The target is flavodoxin from Eubacteriales.

Target sequence: MKDLVVYYSLEGNTRQAAERIAERLHADILQLQTVKEILKSKMKFFIGGMQATFGVCAKLKPLALNPEQYDRIILGTPVWAGKATPAVNAFLKKFNVKNKVTALFTLSGGGDNDKCVRYLKKKLAHLRTTVALADRNHPDASENERKLNGFVEELINGQ

Starting binder sequence: SERVIREYQEEFPVFVERVRNDRAMVLYILDLLGLDPQISADELVRILERGFAPFIAELRRNQ

Modelled complex:
Amino acid sequence: MKDLVVYYSLEGNTRQAAERIAERLHADILQLQTVKEILKSKMKFFIGGMQATFGVCAKLKPLALNPEQYDRIILGTPVWAGKATPAVNAFLKKFNVKNKVTALFTLSGGGDNDKCVRYLKKKLAHLRTTVALADRNHPDASENERKLNGFVEELINGQ
Amino acid sequence: SERVIREYQEEFPVFVERVRNDRAMVLYILDLLGLDPQISADELVRILERGFAPFIAELRRNQ
Repeated sequence: MKDLVVYYSLEGNTRQAAERIAERLHADILQLQTVKEILKSKMKFFIGGMQATFGVCAKLKPLALNPEQYDRIILGTPVWAGKATPAVNAFLKKFNVKNKVTALFTLSGGGDNDKCVRYLKKKLAHLRTTVALADRNHPDASENERKLNGFVEELINGQ
Repeated sequence: SERVIREYQEEFPVFVERVRNDRAMVLYILDLLGLDPQISADELVRILERGFAPFIAELRRNQ
């Protein structure tokens, strides 16, 4: 099985989780990068949330890997306004990868992703394994290691 | 947390003021939101204000 971890990260929380998951799965890793920089203030999260609410797709830089050549995609995103991010929306729209996305990990302030999972399951028929991780400065981040281990074990057993 | 929410509530008026006074910022935000570039700064401010309350409500639900 050829695994790919695909993620978008603004503040590094999702990147950190993505790197840990890819290492544990011996998977390749692909960072989604956008053409336009986002604001430097905390208002970047508010604007990102409005982008998510409006269903905006970001303009992506060329991908470093071809995601269509992988068997399983493990998708990672911060949660913005209860949804995924414009970069992830663009990835799912522009590449023939939806049927390969079987797993999702999310980063949020409080580690909740129920709404995000509901929206994504409408588009991702094979999405089965999910985990909600908390940003590293949140007290709930103490549970991230345990949750990440369970997520990875489920993916290993589902091969 | 209430501290995080307070930080957003403090930054939002400053951000709106910048939008009112910076044409380049207006065009930049309109592009990011996929909105018509002919939308005025005043209309963009109204759009941002309408979006801010639900954003805060969502933060509170997650905490």

Every structure and every effect on binding described here is a computed prediction, not a measurement.

If you try G34Q in the binder, what do you expect to happen to binding?

Result: An improvement is predicted. The loop glycine only grazes the target's V56, whereas glutamine rests against it and hydrogen-bonds to the backbone of target C57. That added reach seems to outweigh some contact lost between the binder's E7 and E11 and target K42. This candidate becomes the baseline, the best design so far, on which further edits are made.

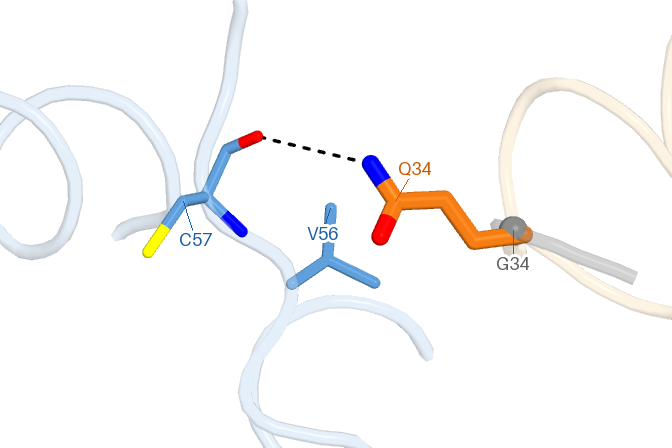
G34Q beside target V56 and C57, with the old side chain gray, the new one orange and target residues blue. Only one of the repeated predictions is pictured each time, with dashes for its possible hydrogen bonds; the text goes by what most predictions agree on, which may be fewer bonds.

Now consider Y28D/G51Y. Is it worth making?

Result: Probably, as a gain in binding is predicted. In helix 2, binder position 28 trades contact with target L39 and a hydrogen bond to the target's E37 backbone for a salt bridge to target K36. In helix 3, the new tyrosine lies against target F46, M50 and F54, a hydrophobic patch that glycine hardly reaches. Either edit could be responsible, and both join the baseline.

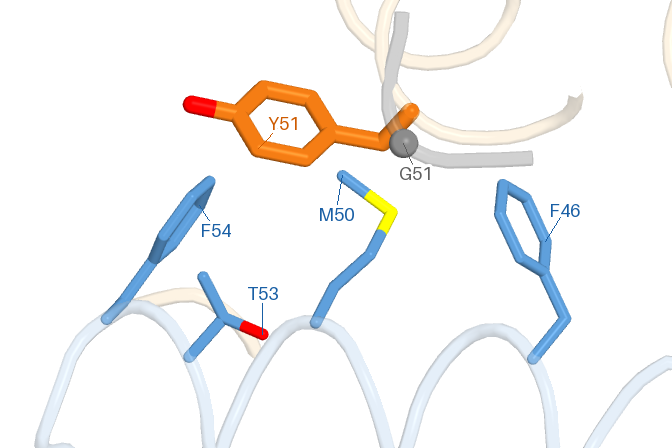
G51Y with target F46, M50, T53 and F54.

Does E11K/F55Y make this a better binder?

Result: No, it is predicted to be far worse, and no reliable bound arrangement emerges. In the baseline, binder E11 forms a salt bridge with target K42, and binder F55 meets target F45 and F46. Reversing the charge or bringing a hydroxyl to those rings could each do harm.

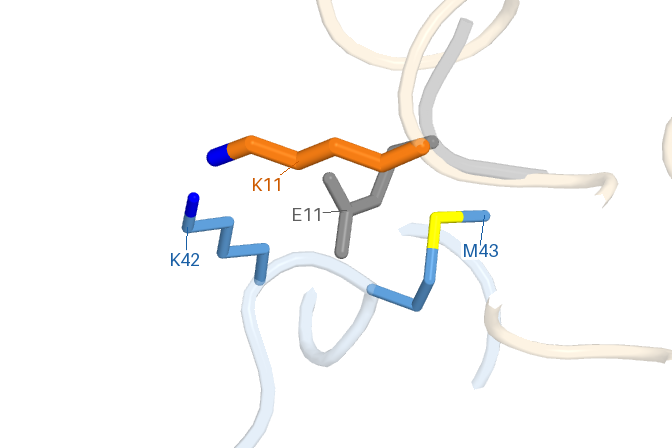
E11K, overlaid on the earlier design's pose, with target K42 and M43.

Is binding lost with Y8W/E11D?

Result: Yes, predicted binding falls sharply, and the binder cannot be placed with confidence. Both original residues sit in helix 1 against target M43. Tryptophan may be too bulky there, or aspartate, though still negative, may be too short to engage target K42 as glutamate does.

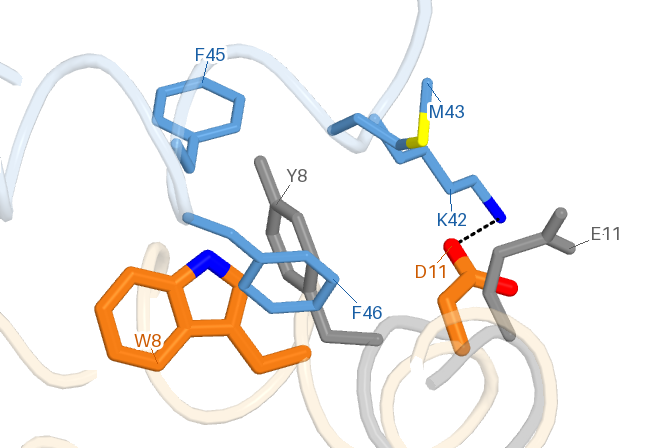
Y8W/E11D with target K42, M43, F45 and F46.

Where does L33A/F52V stand relative to the baseline?

Result: Far behind in predicted binding, with no dependable pose. Binder L33 normally nestles against target M50, Q51 and F54, while binder F52 covers target M43 and F46. Both replacements are nonpolar but smaller, so they probably leave hydrophobic surface unfilled.

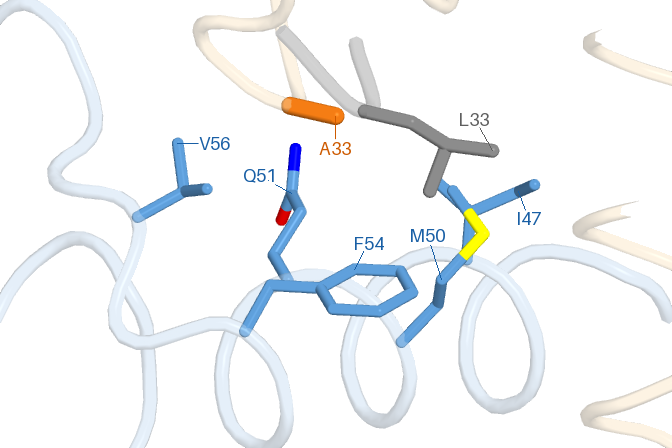
L33A with target I47, M50, Q51, F54 and V56.

Which label fits L33V/L48V: beneficial, detrimental or neutral?

Result: Strongly detrimental in the prediction, which leaves the binder's position uncertain. Both leucines touch target M50, and L48, in binder helix 3, also meets target F46. Valine looks like a mild substitute, but it is shorter and less comfortable in a helix, which could matter at either site.

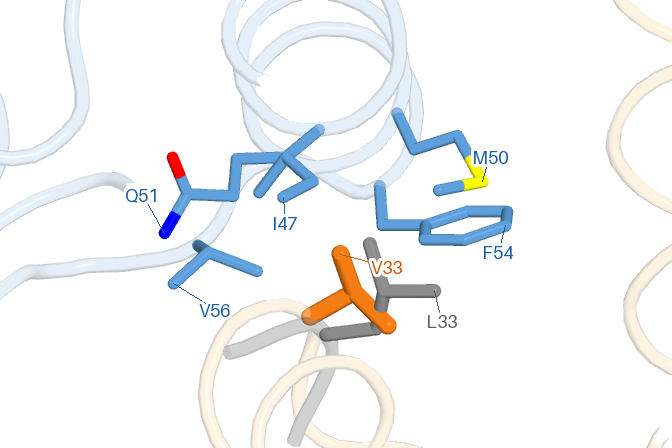
L33V with target I47, M50, Q51, F54 and V56.

What would you anticipate for binding from I29F/L33W?

Result: A large predicted decline, without a trustworthy complex to inspect. In the baseline, binder I29 leans on target L39, a helical turn from binder L33. Large rings may crowd this face of helix 2. Both smaller and larger residues at 33 have now fared badly, suggesting a close fit for leucine, though each comes with a second edit.

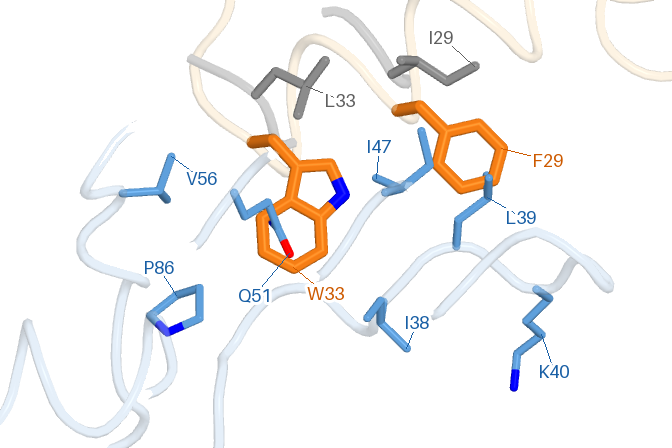
I29F/L33W, overlaid on the earlier design's pose, with target I38, L39, K40, I47, Q51, V56 and P86.

How about F12Y: is it worthwhile?

Result: Probably not, since binding is predicted to fall. The helix 1 phenylalanine touches target M43 and F46. Tyrosine keeps only F46, and the binder's Y51 loses its own contact with that ring. The added hydroxyl seems to suit this nonpolar spot poorly and to disturb the packing nearby.

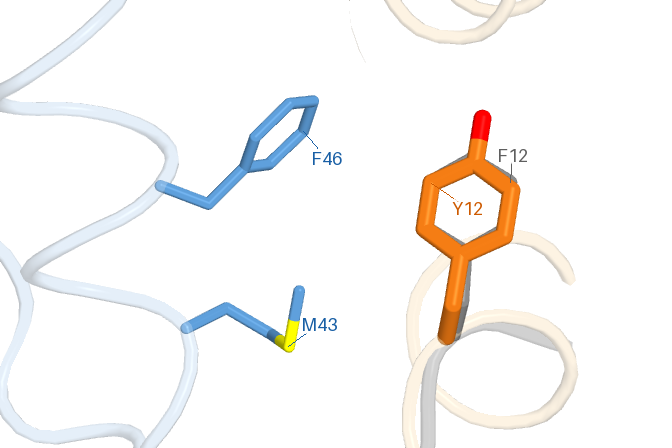
F12Y with target M43 and F46.

Does Q34E/E58D improve the binder?

Result: No, modelled binding is worse. Glutamate at 34 still rests on target V56 but loses the hydrogen bond to the target's C57 backbone, plausibly because it lacks glutamine's amide donor. Binder L32 also slips off target L39 and I47. Position 58 in helix 3 only skims the target either way, so Q34E is the likelier cause, though it is not tested alone.

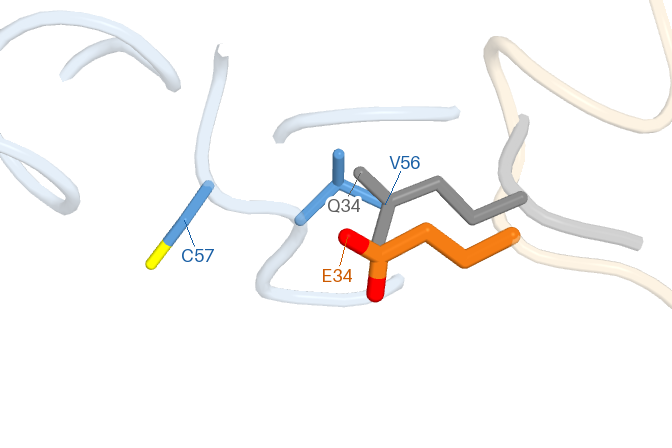
Q34E with target V56 and C57.

Does E11R/N62L cost any binding?

Result: Yes, a great deal, by the prediction. Arginine replaces the salt bridge to target K42 with a close pairing of positive charges and loses contact with target M43. Binder position 62 stays at the fringe near target G110. Repulsion is the likely problem, and a new salt bridge from binder R61 to target D112 does not rescue the candidate.

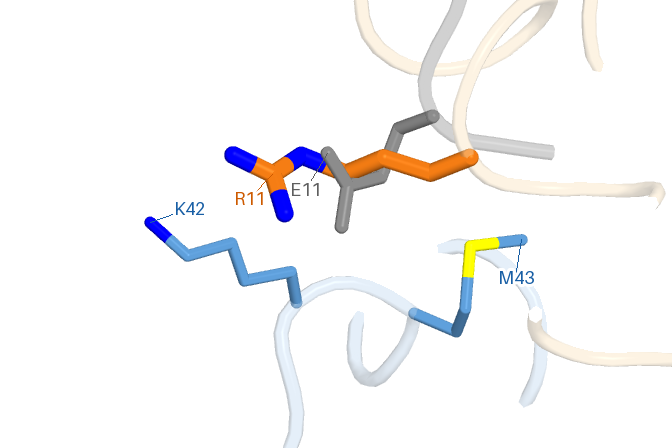
E11R with target K42 and M43.

Where would you place Q34I against the baseline?

Result: Far behind in computed binding, with no convincing placement on the target. Isoleucine might seem a natural partner for target V56, but its side chain cannot hydrogen-bond to the target's C57 backbone. The starting glycine lacks that bond too and still forms an interface, so isoleucine's branched shape may also strain the loop.

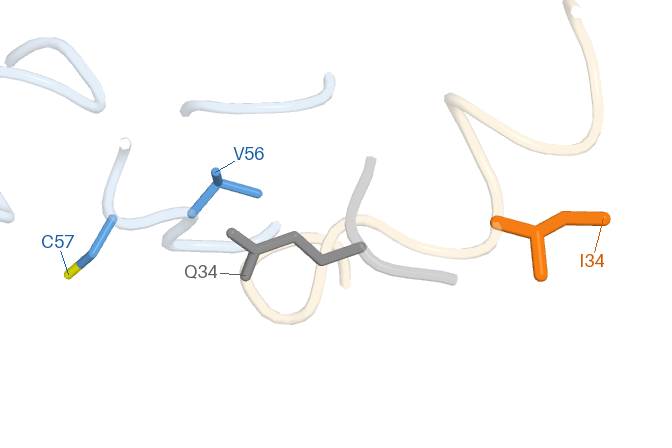
Q34I, overlaid on the earlier design's pose, with target V56 and C57.

Would you call I47V beneficial, detrimental or neutral?

Result: Neutral for predicted binding. This helix 3 residue only brushes target M50, and valine brushes target M50 and F54, so trimming it probably removes little of use. Binder D31 loses some contact with target K36 at no evident cost. The baseline keeps its isoleucine.

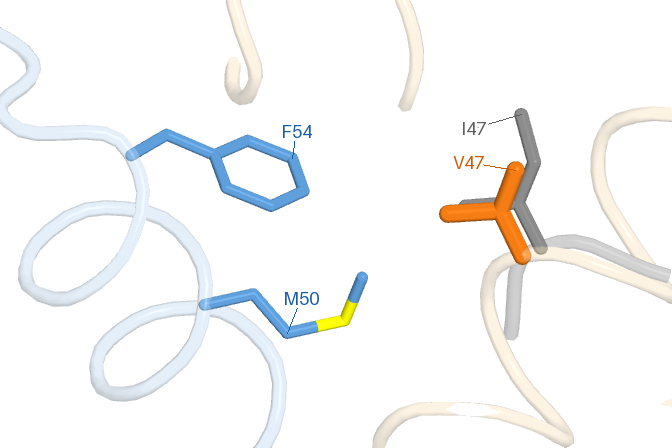
Binder edit I47V with target M50 and F54.

Suppose you try F15Y/Y51R. What outcome do you expect?

Result: A decline in predicted binding. Tyrosine at binder position 15 keeps target M43 and I47 but lets go of L39. Arginine at 51 keeps target F46 and M50 but gives up F54, and binder L32 parts from target I47. Thinner hydrophobic coverage may explain the decline, though neither edit can be singled out.

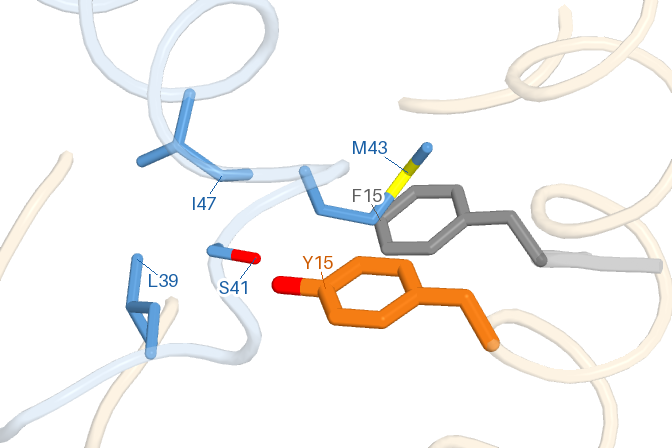
F15Y with target L39, S41, M43 and I47.

Next comes V26K/L32R. Worth a try?

Result: Probably, yes: binding is predicted to improve. Like leucine, arginine at 32 lies along target K36 and L39 and hydrogen-bonds through its own backbone to target Q51. It gives up target I47 but adds a hydrogen bond to the target's E37 backbone. That bond may outweigh both the nearby positive charge of target K36 and the contact lost between binder F15 and target L39. Position 26 makes no lasting contact, though an indirect contribution is possible. Both edits enter the baseline.

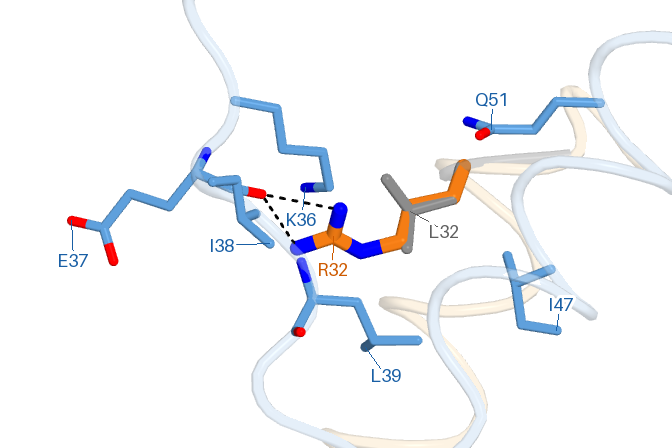
L32R with target K36, E37, I38, L39, I47 and Q51.

Is the binder any better with I29M/R32K?

Result: No, it is predicted to be far worse. Lysine keeps the charge but loses the target's E37 backbone bond and K36 contact, while methionine at 29 shifts from target L39 to I47. Binder D28 also loses its salt bridge, and binder L33 its contact with target Q51. Arginine's longer reach and hydrogen-bonding tip may matter more than its charge, although methionine could share the blame.

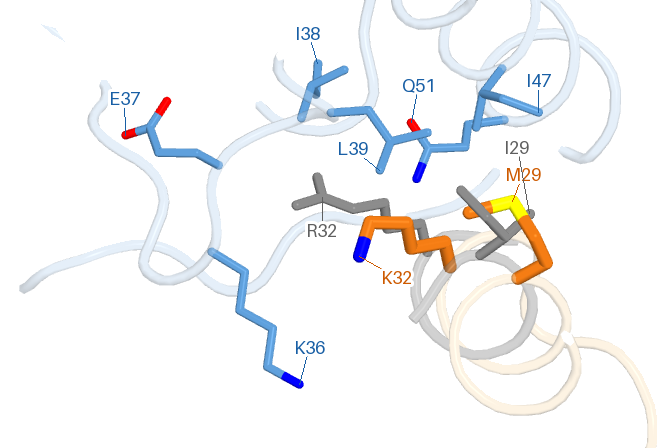
I29M/R32K with target K36, E37, I38, L39, I47 and Q51.

Does binding suffer with R23P?

Result: No, it is predicted to be preserved. Neither residue holds a contact with the target. Proline often disrupts helices, but this site lies near the start of helix 2, where it is probably easier to accommodate. The edit is not carried forward.

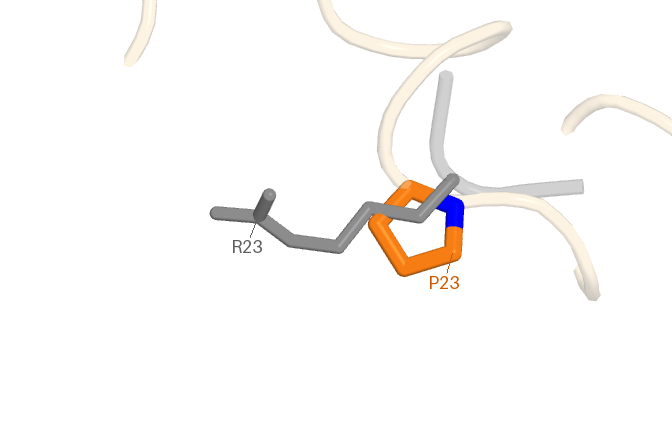
R23P, with no target residue close enough to be drawn.

How does F12H/R32S compare with the baseline?

Result: It falls far behind in predicted binding. Histidine at 12 keeps target F46 but loses M43, and binder Y51 comes away from target F46, just as with F12Y. Binder F15 picks up that ring instead. Serine at 32 retains only the bond from its backbone to target Q51. Both edits remove contacts, so both may contribute.

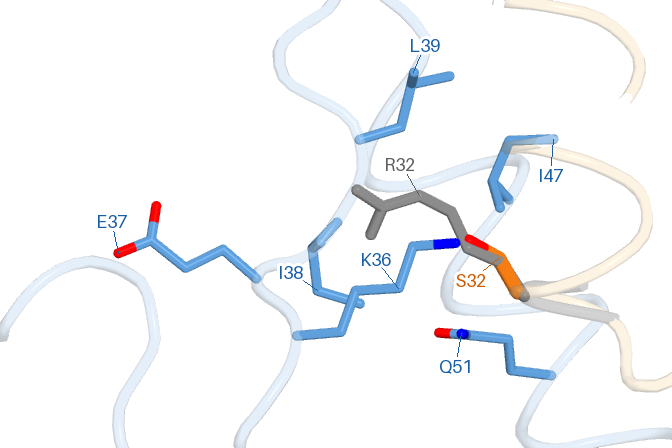
R32S with target K36, E37, I38, L39, I47 and Q51.

Beneficial, detrimental or neutral: which is A53P?

Result: Neutral, according to the prediction. Neither alanine nor proline steadily touches the target here. A proline within helix 3 might be expected to cause trouble, and the contacts do not explain why it is tolerated. The baseline stays as it is.

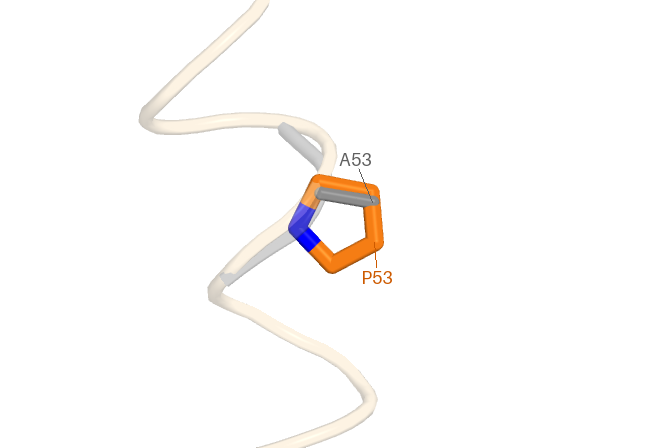
A53P, with no target residue near enough to be drawn.

The best design overall carries V26K/Y28D/L32R/G34Q/G51Y. It is predicted to bind far better than the start, and its interface is modelled with confidence.

Final binder sequence: SERVIREYQEEFPVFVERVRNDRAMKLDILDRLQLDPQISADELVRILERYFAPFIAELRRNQ

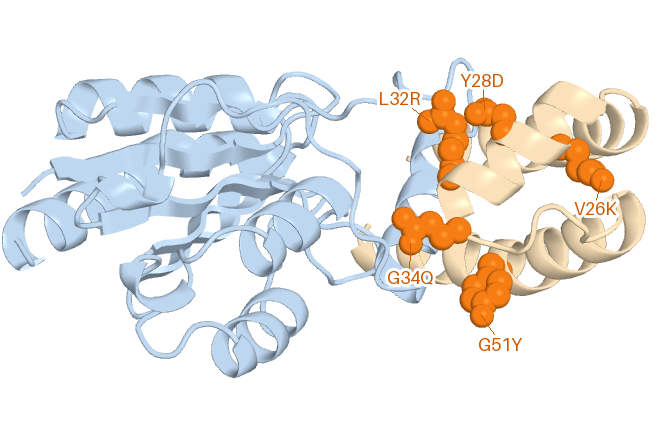
The whole final complex, with the target pale blue, the binder pale orange and side chains that differ from the start as orange spheres.

So what does this target want from a binder? The predictions favor close hydrophobic coverage of its L39, M43, F45, F46, I47, M50 and F54. The binder supplies this with aromatic rings at Y8, F12, F15, Y51, F52 and F55 and aliphatic side chains at I29, L33, L35 and L48. Around that core, the favored binder has glutamate at 11 beside target K42, aspartates at 28 and 31 paired with target K36, and arginine at 32 and glutamine at 34 bonding to the target's backbone at E37 and C57, respectively.

Single edits argue against tyrosine at binder position 12 and isoleucine at 34. Paired edits, with less certain blame, argue against a positive or shorter residue at 11, smaller or much bulkier residues in the core, arginine at 51, and giving up the hydrogen bonds that positions 32 and 34 make to the target's backbone. The edits tried at binder positions 23, 47 and 53, which touch the target lightly or not steadily at all, leave predicted binding about the same.